A phenylalanine on a loop, beside a run of methionine-rich strands, is the landmark of this binding site. The target is a TfoX N-terminal domain-containing protein from Actinomycetes, possibly represented here by a single domain, and its partner is a 92-residue minibinder. All structures and binding effects described here are computed, not measured.

Target sequence: MTAPDSDARALLASRIRALLTTQPNVRERTMFGGVSFMVDERMAVAAGRDGDLLVRTNPDDYQAHLERGAVQAEMGNNRPMGRGWLKVPAAALASESELGFWLEIGLQSGSLRD

Starting binder: SDKMEQAVLDEIDKVFSSPIVRKIAKSEARKIFALYRAGKIRNMEDLNKAMKPVRNSLVDKILEHVPLSPKLAIKLYKKFFYIVLAGFALLN

The binder's fourth helix lies across the target's Met31, Phe32, Met43 and Met75. Each variant is built on the baseline, the best design so far. Substituted residues always belong to the binder, and the partners they touch belong to the target.

## Variant 1: positions 82 and 89

Tyr82 to Lys and Ala89 to Lys put two charges on helix 4. Tyr82 rests against the target's Arg29, Met31, Met38 and Met43 and hydrogen-bonds to Ser36, while Ala89 grazes Leu54 and Met81.

For this binder, predicted association is disfavored relative to the baseline. Lys82 trades the ring's contacts for a salt bridge with Glu41. Lys89 meets Met43, Met81 and Trp85, close to the like charge of Arg56. Lost packing and a poorly placed charge probably outweigh the bridge.

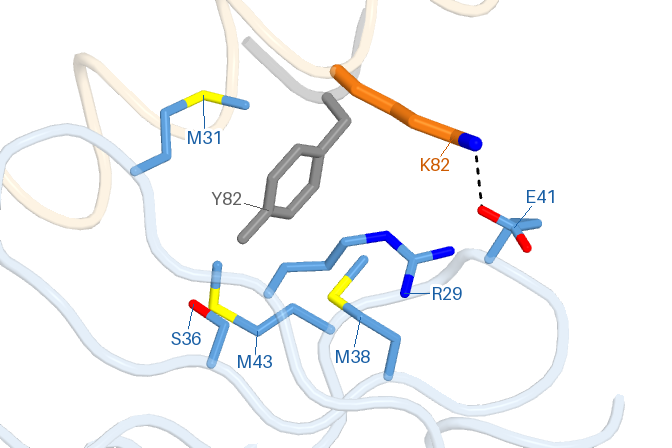
Tyr82 to Lys, with the old side chain gray, the new one orange, and target residues including Met31, Ser36 and Glu41 blue. Here and below, any dashes link polar atoms that lie close in one sampled model; the text counts only contacts that most of the models share.

## Variant 2: positions 85 and 88

Leu85 to Asp and Phe88 to Lys replace helix 4 residues that lean on the target's Met43 and Met75, respectively.

The prediction is greatly reduced binding. The binder cannot be placed reliably, so its new contacts are unknown. Methionines offer little compensation for stripping water from a charge, which may explain the loss.

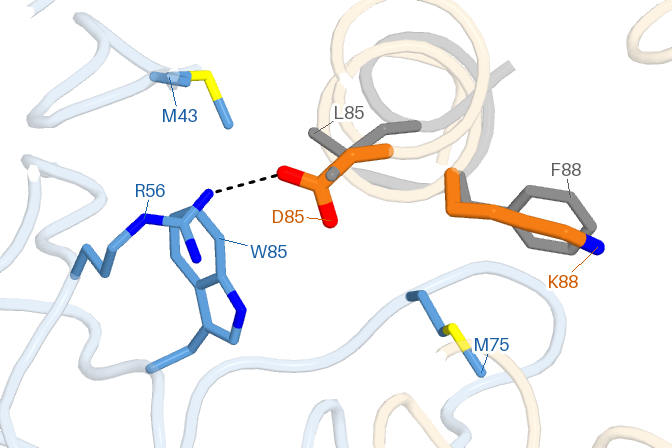
Leu85 to Asp and Phe88 to Lys, with the target's Met43, Arg56, Met75 and Trp85.

## Variant 3: positions 85, 86 and 88

The substitutions are Leu85 to Ile, Ala86 to Val and Phe88 to Tyr. The old residues touch the target's Met43, Phe32 and Met75, in that order.

Placed in the baseline, they shift predicted binding unfavorably. Ile85 leaves Met43 and only brushes Met81, Val86 adds Met31 and Met43, and Tyr88 keeps Met75 while gaining a backbone hydrogen bond to Gly76. Isoleucine and valine branch next to the backbone, a shape that may sit poorly in this helix.

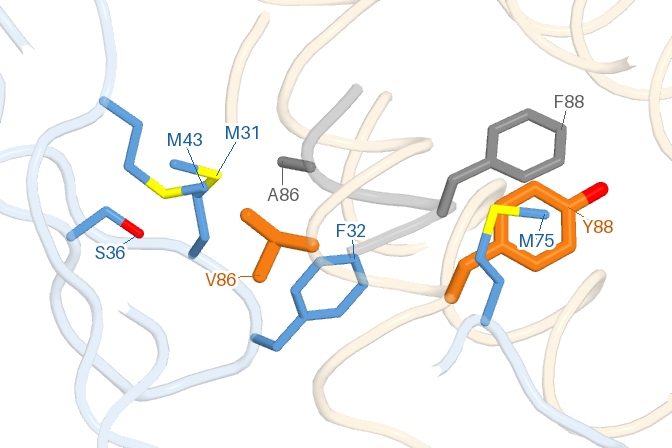
Ala86 to Val and Phe88 to Tyr, with the target's Met31, Phe32, Met43 and Met75.

## Variant 4: positions 7, 87 and 90

Ala7 to Gly, in helix 1, accompanies Gly87 to Ala and Leu90 to Phe in helix 4. Ala7 sits against the target's Phe32, Gly87 scarcely reaches it, and Leu90 touches Gly34 and Met43.

In the model, this set seems to help binding, and it becomes the baseline. Gly7 nearly lets go of Phe32, but Ala87 and Phe90 both engage it, and Phe90 also reaches Ala46 while keeping the leucine's partners. Fuller enclosure of the target's ring is a plausible reason, though no single substitution can be credited.

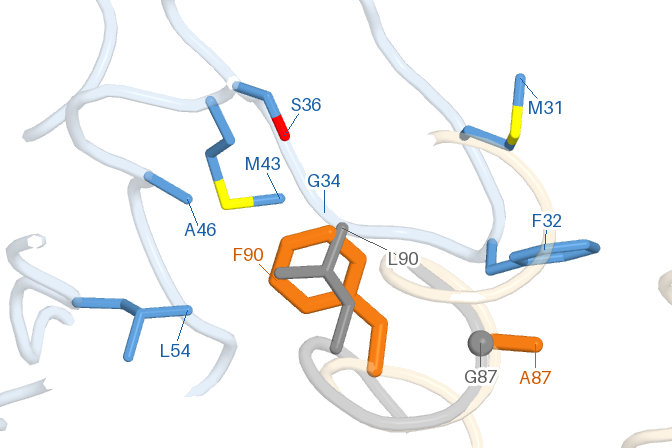
Leu90 to Phe and Gly87 to Ala, with the target's Phe32, Gly34, Met43 and Ala46.

## Variant 5: positions 85 and 86

Leu85 to Tyr and Ala86 to Ile enlarge two neighbors. Leu85 now contacts the target's Met43 and Trp85, and Ala86 contacts Met31 and Phe32.

This binder is predicted to underperform the baseline. Both new residues keep those partners, but the binder's Tyr82 loses Met31 and its hydrogen bond to Ser36, engaging Glu41 instead. The added bulk may displace the ring one helical turn away.

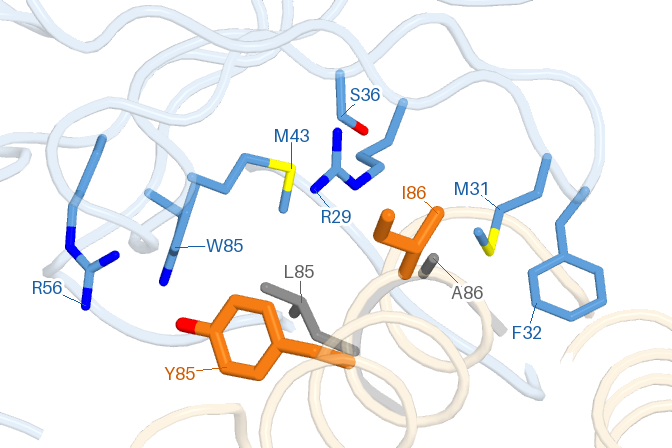
Ala86 to Ile and Leu85 to Tyr, with the target's Met31, Phe32, Met43 and Trp85.

## Variant 6: positions 43 and 83

Asn43 to Val changes a loop residue that skims the target's Met75, Pro80 and Met81. Ile83 to Val shortens a helix 4 residue lying on Met31 and Phe32.

Modelled with the target, this variant is seemingly a weaker binder. Val43 settles on Pro80 and Val83 keeps both partners, while the binder's Phe90 loses a backbone hydrogen bond to Arg49. These contacts do not clearly explain the result.

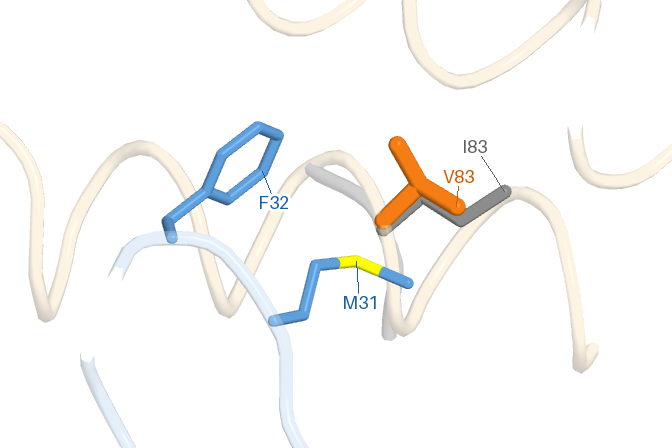
Ile83 to Val, with the target's Met31 and Phe32.

## Variant 7: positions 11, 85 and 91

This variant combines Glu11 to Val, Leu85 to Gly and Leu91 to Ile. Glu11, in helix 1, touches the target's Met31 and Phe32; Leu85 touches Met43 and Trp85; Leu91 touches Phe32.

Predicted association is on par with the baseline, which is retained. Val11 and Ile91 preserve their contacts, whereas Gly85 makes no lasting one. The side chain at binder position 85 therefore appears to contribute little.

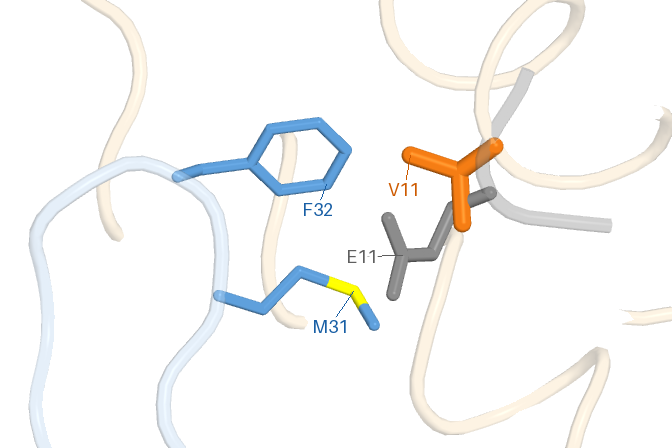
Glu11 to Val, with the target's Met31 and Phe32.

## Variant 8: positions 85 and 86

Leu85 to Trp is paired with Ala86 to Ile. As before, the leucine lies against the target's Met43 and Trp85, and the alanine against Met31 and Phe32.

The computed verdict is sharply reduced binding. The new tryptophan adds Leu54 and Met81, and Ile86 adds Met43, but the binder's Tyr82 loses Arg29 and Met31. Only position 85 differs from variant 5, so beside Ile86, tryptophan seems to cost more than tyrosine, perhaps through crowding. Extra contacts need not mean a better fit.

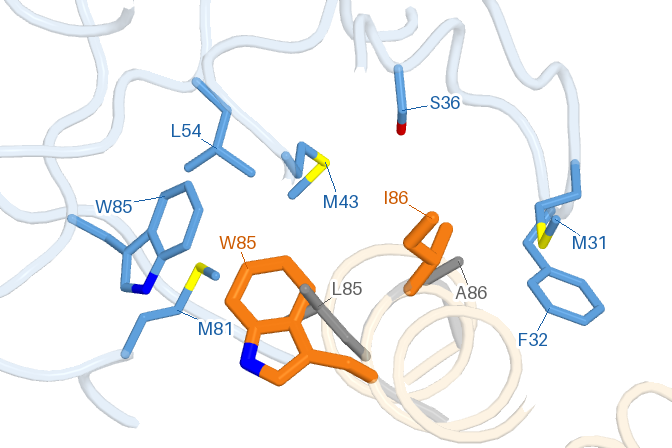
Leu85 to Trp and Ala86 to Ile, with the target's Met31, Phe32, Met43, Leu54 and Met81.

## Variant 9: positions 82 and 89

Tyr82 to Phe removes the hydroxyl that bonds to the target's Ser36. Ala89 to Leu extends a side chain that hardly reaches Leu54.

Together they shift predicted binding favorably and are carried forward. Phe82 retains the ring's packing, while Leu89 nestles among Met43, Leu54, Met75 and Met81. The binder's Lys78 also gains a salt bridge with Asp40. Filling a hydrophobic hollow is the likeliest benefit, now with an uncharged side chain where variant 1 had lysine.

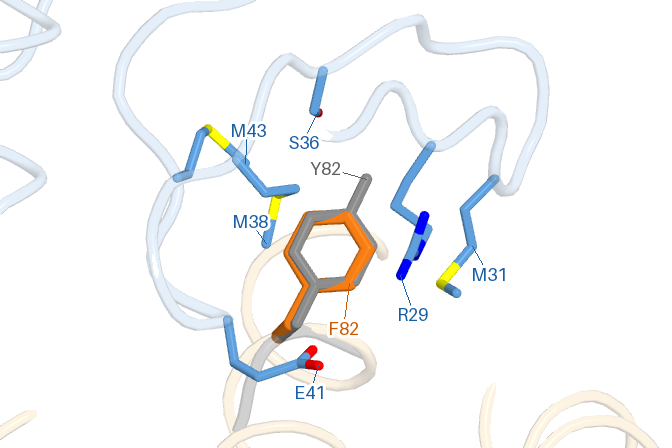
Tyr82 to Phe, with the target's Arg29, Met31, Ser36, Met38 and Met43.

## Variant 10: positions 88 and 91

Phe88 to Leu and Leu91 to Val trim residues resting on the target's Met75 and Phe32, respectively.

The pair seems not to matter for predicted binding and is not kept. Both contacts survive, and Leu88 makes a backbone hydrogen bond to Gly76. Smaller nonpolar side chains apparently suffice here.

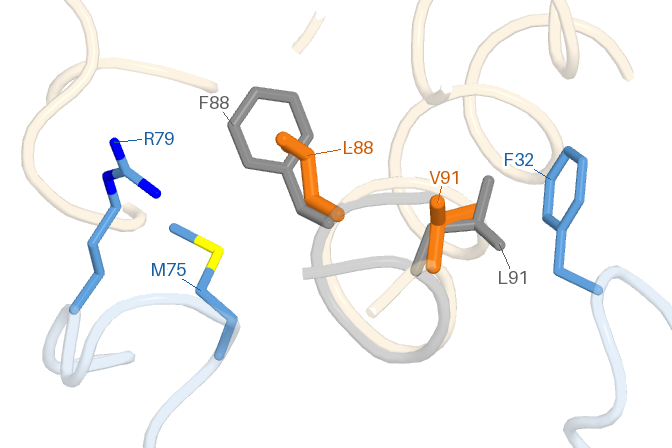
Phe88 to Leu and Leu91 to Val, with the target's Phe32, Met75 and Arg79.

## Variant 11: positions 7, 56 and 82

Gly7 to Ala and Phe82 to Tyr restore starting residues, alongside Asn56 to Asp in helix 3. Gly7 grazes the target's Phe32, Phe82 covers the patch around Met31 and Ser36, and Asn56 has no stable partner.

The binder is expected to perform like the baseline, which stays. Ala7 regains Phe32, Tyr82 regains its hydrogen bond to Ser36, and Asp56 remains unengaged. That bond may only repay the cost of taking the hydroxyl out of water, which points toward Leu89 as the main contributor in variant 9.

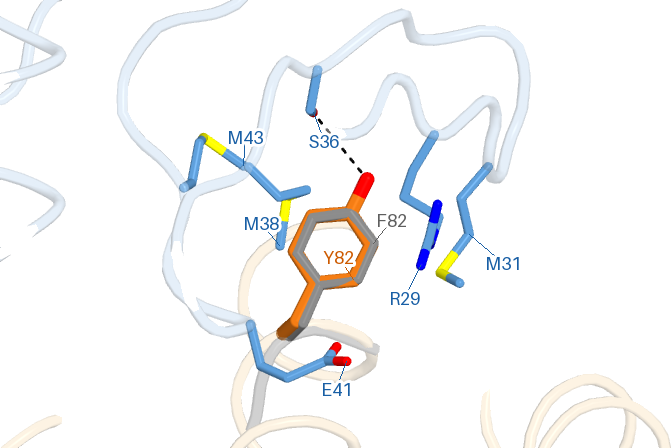
Phe82 to Tyr, with the target's Arg29, Met31, Ser36 and Met38.

## Variant 12: positions 43, 79 and 90

Here the substitutions are Asn43 to Val, Lys79 to Val and Phe90 to Leu. Asn43 touches the target's Pro80, and Phe90 touches Phe32 and Gly34. Lys79, in helix 4, forms a salt bridge with Glu41 near the like-charged Arg29.

The modelled variant appears to be a much weaker binder, and it shifts on the target. Leu90 keeps the ring's partners, but Val43 barely reaches Pro80 and Val79 disengages. The binder's Lys78 also loses its bridge to Asp40. Losing these charge pairs and the ring together may loosen helix 4.

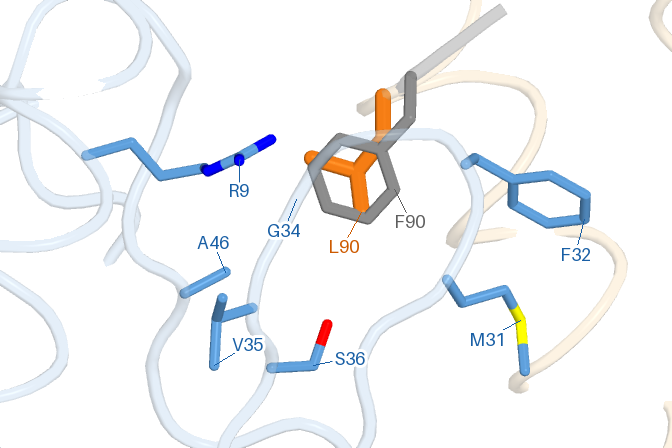
Phe90 to Leu, with the target's Phe32, Gly34, Ser36 and Ala46.

## Variant 13: positions 8, 42 and 86

Val8 to Asp, in helix 1, joins Arg42 to Phe, in a loop, and Ala86 to Gly. Val8 brushes the target's Phe32, Arg42 brushes Arg79 and Pro80, and Ala86 sits on Met31 and Phe32.

Predicted association is strongly disfavored relative to the baseline. No dependable arrangement of the complex emerges, so explanations are tentative. A charge near the target's Phe32 and a flexible glycine within helix 4 could both contribute.

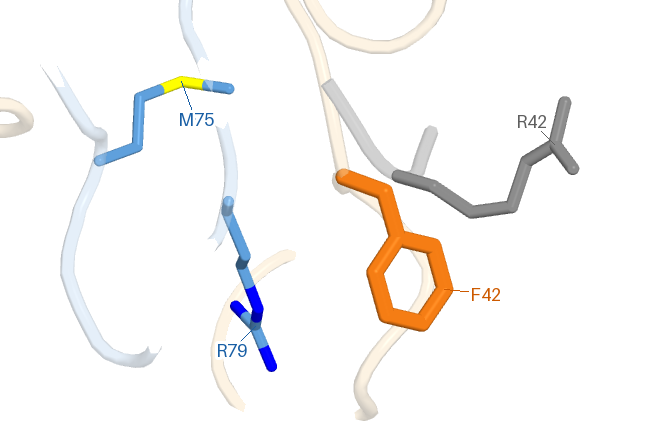
Arg42 to Phe, with the target's Met75 and Arg79.

## Variant 14: positions 8, 86 and 89

Val8 to Arg and Ala86 to Gly again alter residues near the target's Phe32. Leu89 to Met changes the occupant of the hollow around Leu54.

The prediction is a large drop in binding. Arg8 lies against Phe32 and Met89 keeps the leucine's partners, but Gly86 loses Met31 and most of its hold on Phe32. The bridge from the binder's Lys78 to Asp40 also disappears. Glycine, shared with variant 13, is a reasonable suspect, though it is never tested alone.

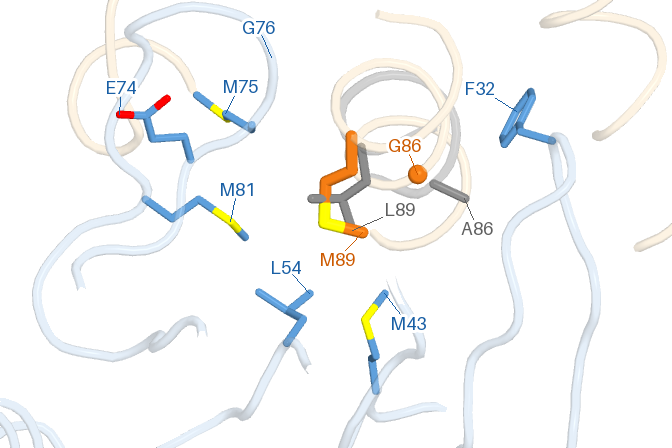
Leu89 to Met and Ala86 to Gly, with the target's Phe32, Met43, Leu54, Met75 and Met81.

## Variant 15: positions 82, 89 and 90

Phe82 to Tyr, Leu89 to Ala and Phe90 to Leu all restore starting residues. The outgoing side chains occupy the target's Met31 patch, Leu54 hollow and Phe32 loop, respectively.

Introduced into the baseline, they move predicted binding unfavorably. Tyr82 bonds to Ser36, Ala89 only skims Leu54 and Met81, and Leu90 exchanges Phe32 for Met43. Since Tyr82 is tolerated in variant 11, reduced packing at positions 89 and 90 is the likelier cause.

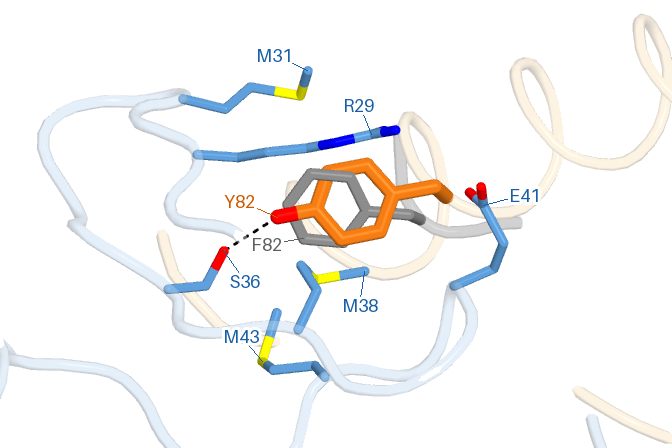
Phe82 to Tyr, with the target's Met31, Ser36, Met38 and Met43.

## Variant 16: positions 90 and 92

Phe90 to Tyr adds a hydroxyl to the ring lying on the target's Phe32 and Gly34. Asn92 to Asp places an acidic side chain at the binder's terminus, which touches Gly76.

The pair seems to help computed binding and gives the new baseline. Those contacts persist, while Tyr90 hydrogen-bonds to Ser36 and Asp92 forms a salt bridge with Arg79. Either or both may help by adding a polar interaction without sacrificing packing.

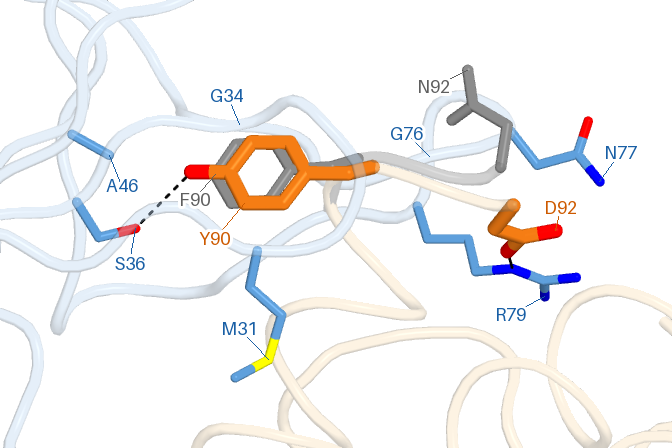
Phe90 to Tyr and Asn92 to Asp, with the target's Gly34, Ser36, Gly76 and Arg79.

## Variant 17: positions 42 and 85

Arg42 to Lys comes with Leu85 to Phe. Arg42 lightly touches the target's Arg79 and Pro80, while Leu85 rests on Met43 and Trp85.

This binder is predicted to perform like the baseline, so neither substitution is kept. Lys42 stays peripheral, and Phe85 adds Met81. With alanine at binder position 86, a ring at 85 seems to be accommodated without clear benefit.

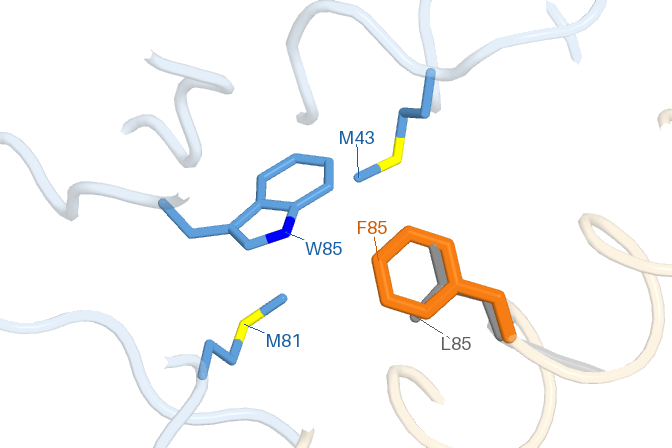
Leu85 to Phe, with the target's Met43, Met81 and Trp85.

## Variant 18: positions 82, 87 and 90

Phe82 to Tyr and Tyr90 to Phe move a hydroxyl between rings, and Ala87 to Gly removes a methyl group. Phe82 lies against the target's Ser36 and its neighbors, Tyr90 bonds to that serine, and Ala87 touches Phe32.

As modelled, the variant is seemingly a weaker binder. Tyr82 now supplies the bond to Ser36, Phe90 keeps its packing, and Gly87 nearly loses Phe32. The cost probably comes from the missing methyl at 87, the missing hydroxyl at 90, or both.

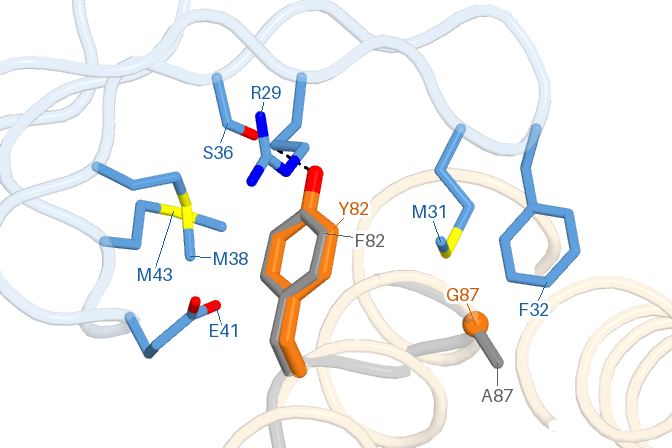
Phe82 to Tyr and Ala87 to Gly, with the target's Met31, Phe32, Ser36 and Met43.

## What the predictions favor

The best design overall is variant 16: SDKMEQGVLDEIDKVFSSPIVRKIAKSEARKIFALYRAGKIRNMEDLNKAMKPVRNSLVDKILEHVPLSPKLAIKLYKKFFFIVLAAFLYLD

It is predicted to bind far better than the starting binder. Its net substitutions are Ala7 to Gly, Tyr82 to Phe, Gly87 to Ala, Ala89 to Leu, Leu90 to Tyr and Asn92 to Asp.

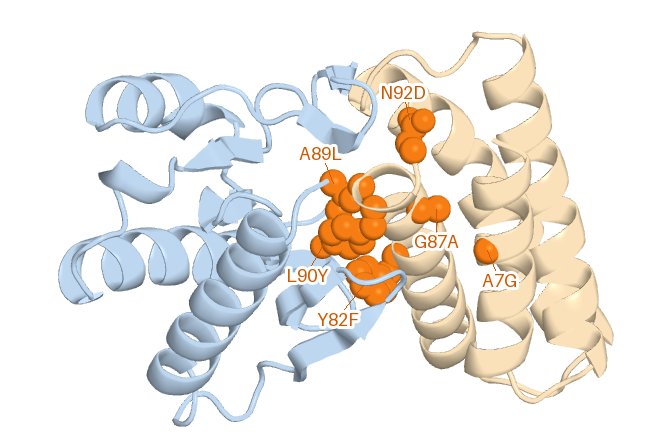
The final complex, with the target pale blue, the binder pale orange, and side chains that differ from the start as orange spheres.

The predictions favor a largely hydrophobic helix 4 with side chains sized to the target's surface. On the binder, this means an aromatic ring at 82 over the Met31 patch, leucine at 89 in the methionine-lined hollow, and an aromatic ring at 90, preferably a tyrosine that reaches Ser36. Alanines at 86 and 87 suit the close approach to the target's Phe32. At the edges, the favored design pairs its Lys78, Lys79 and Asp92 with the target's Asp40, Glu41 and Arg79.

Binder positions 11, 85, 88 and 91 appear more permissive, accepting some nonpolar alternatives. The predictions argue against charges on the hydrophobic face at 82, 85, 88 and 89, glycine or branched residues at 86, tryptophan at 85 beside an enlarged 86, and loss of the flanking salt bridges. Because every variant combines substitutions, each of these preferences remains an inference from the overall pattern.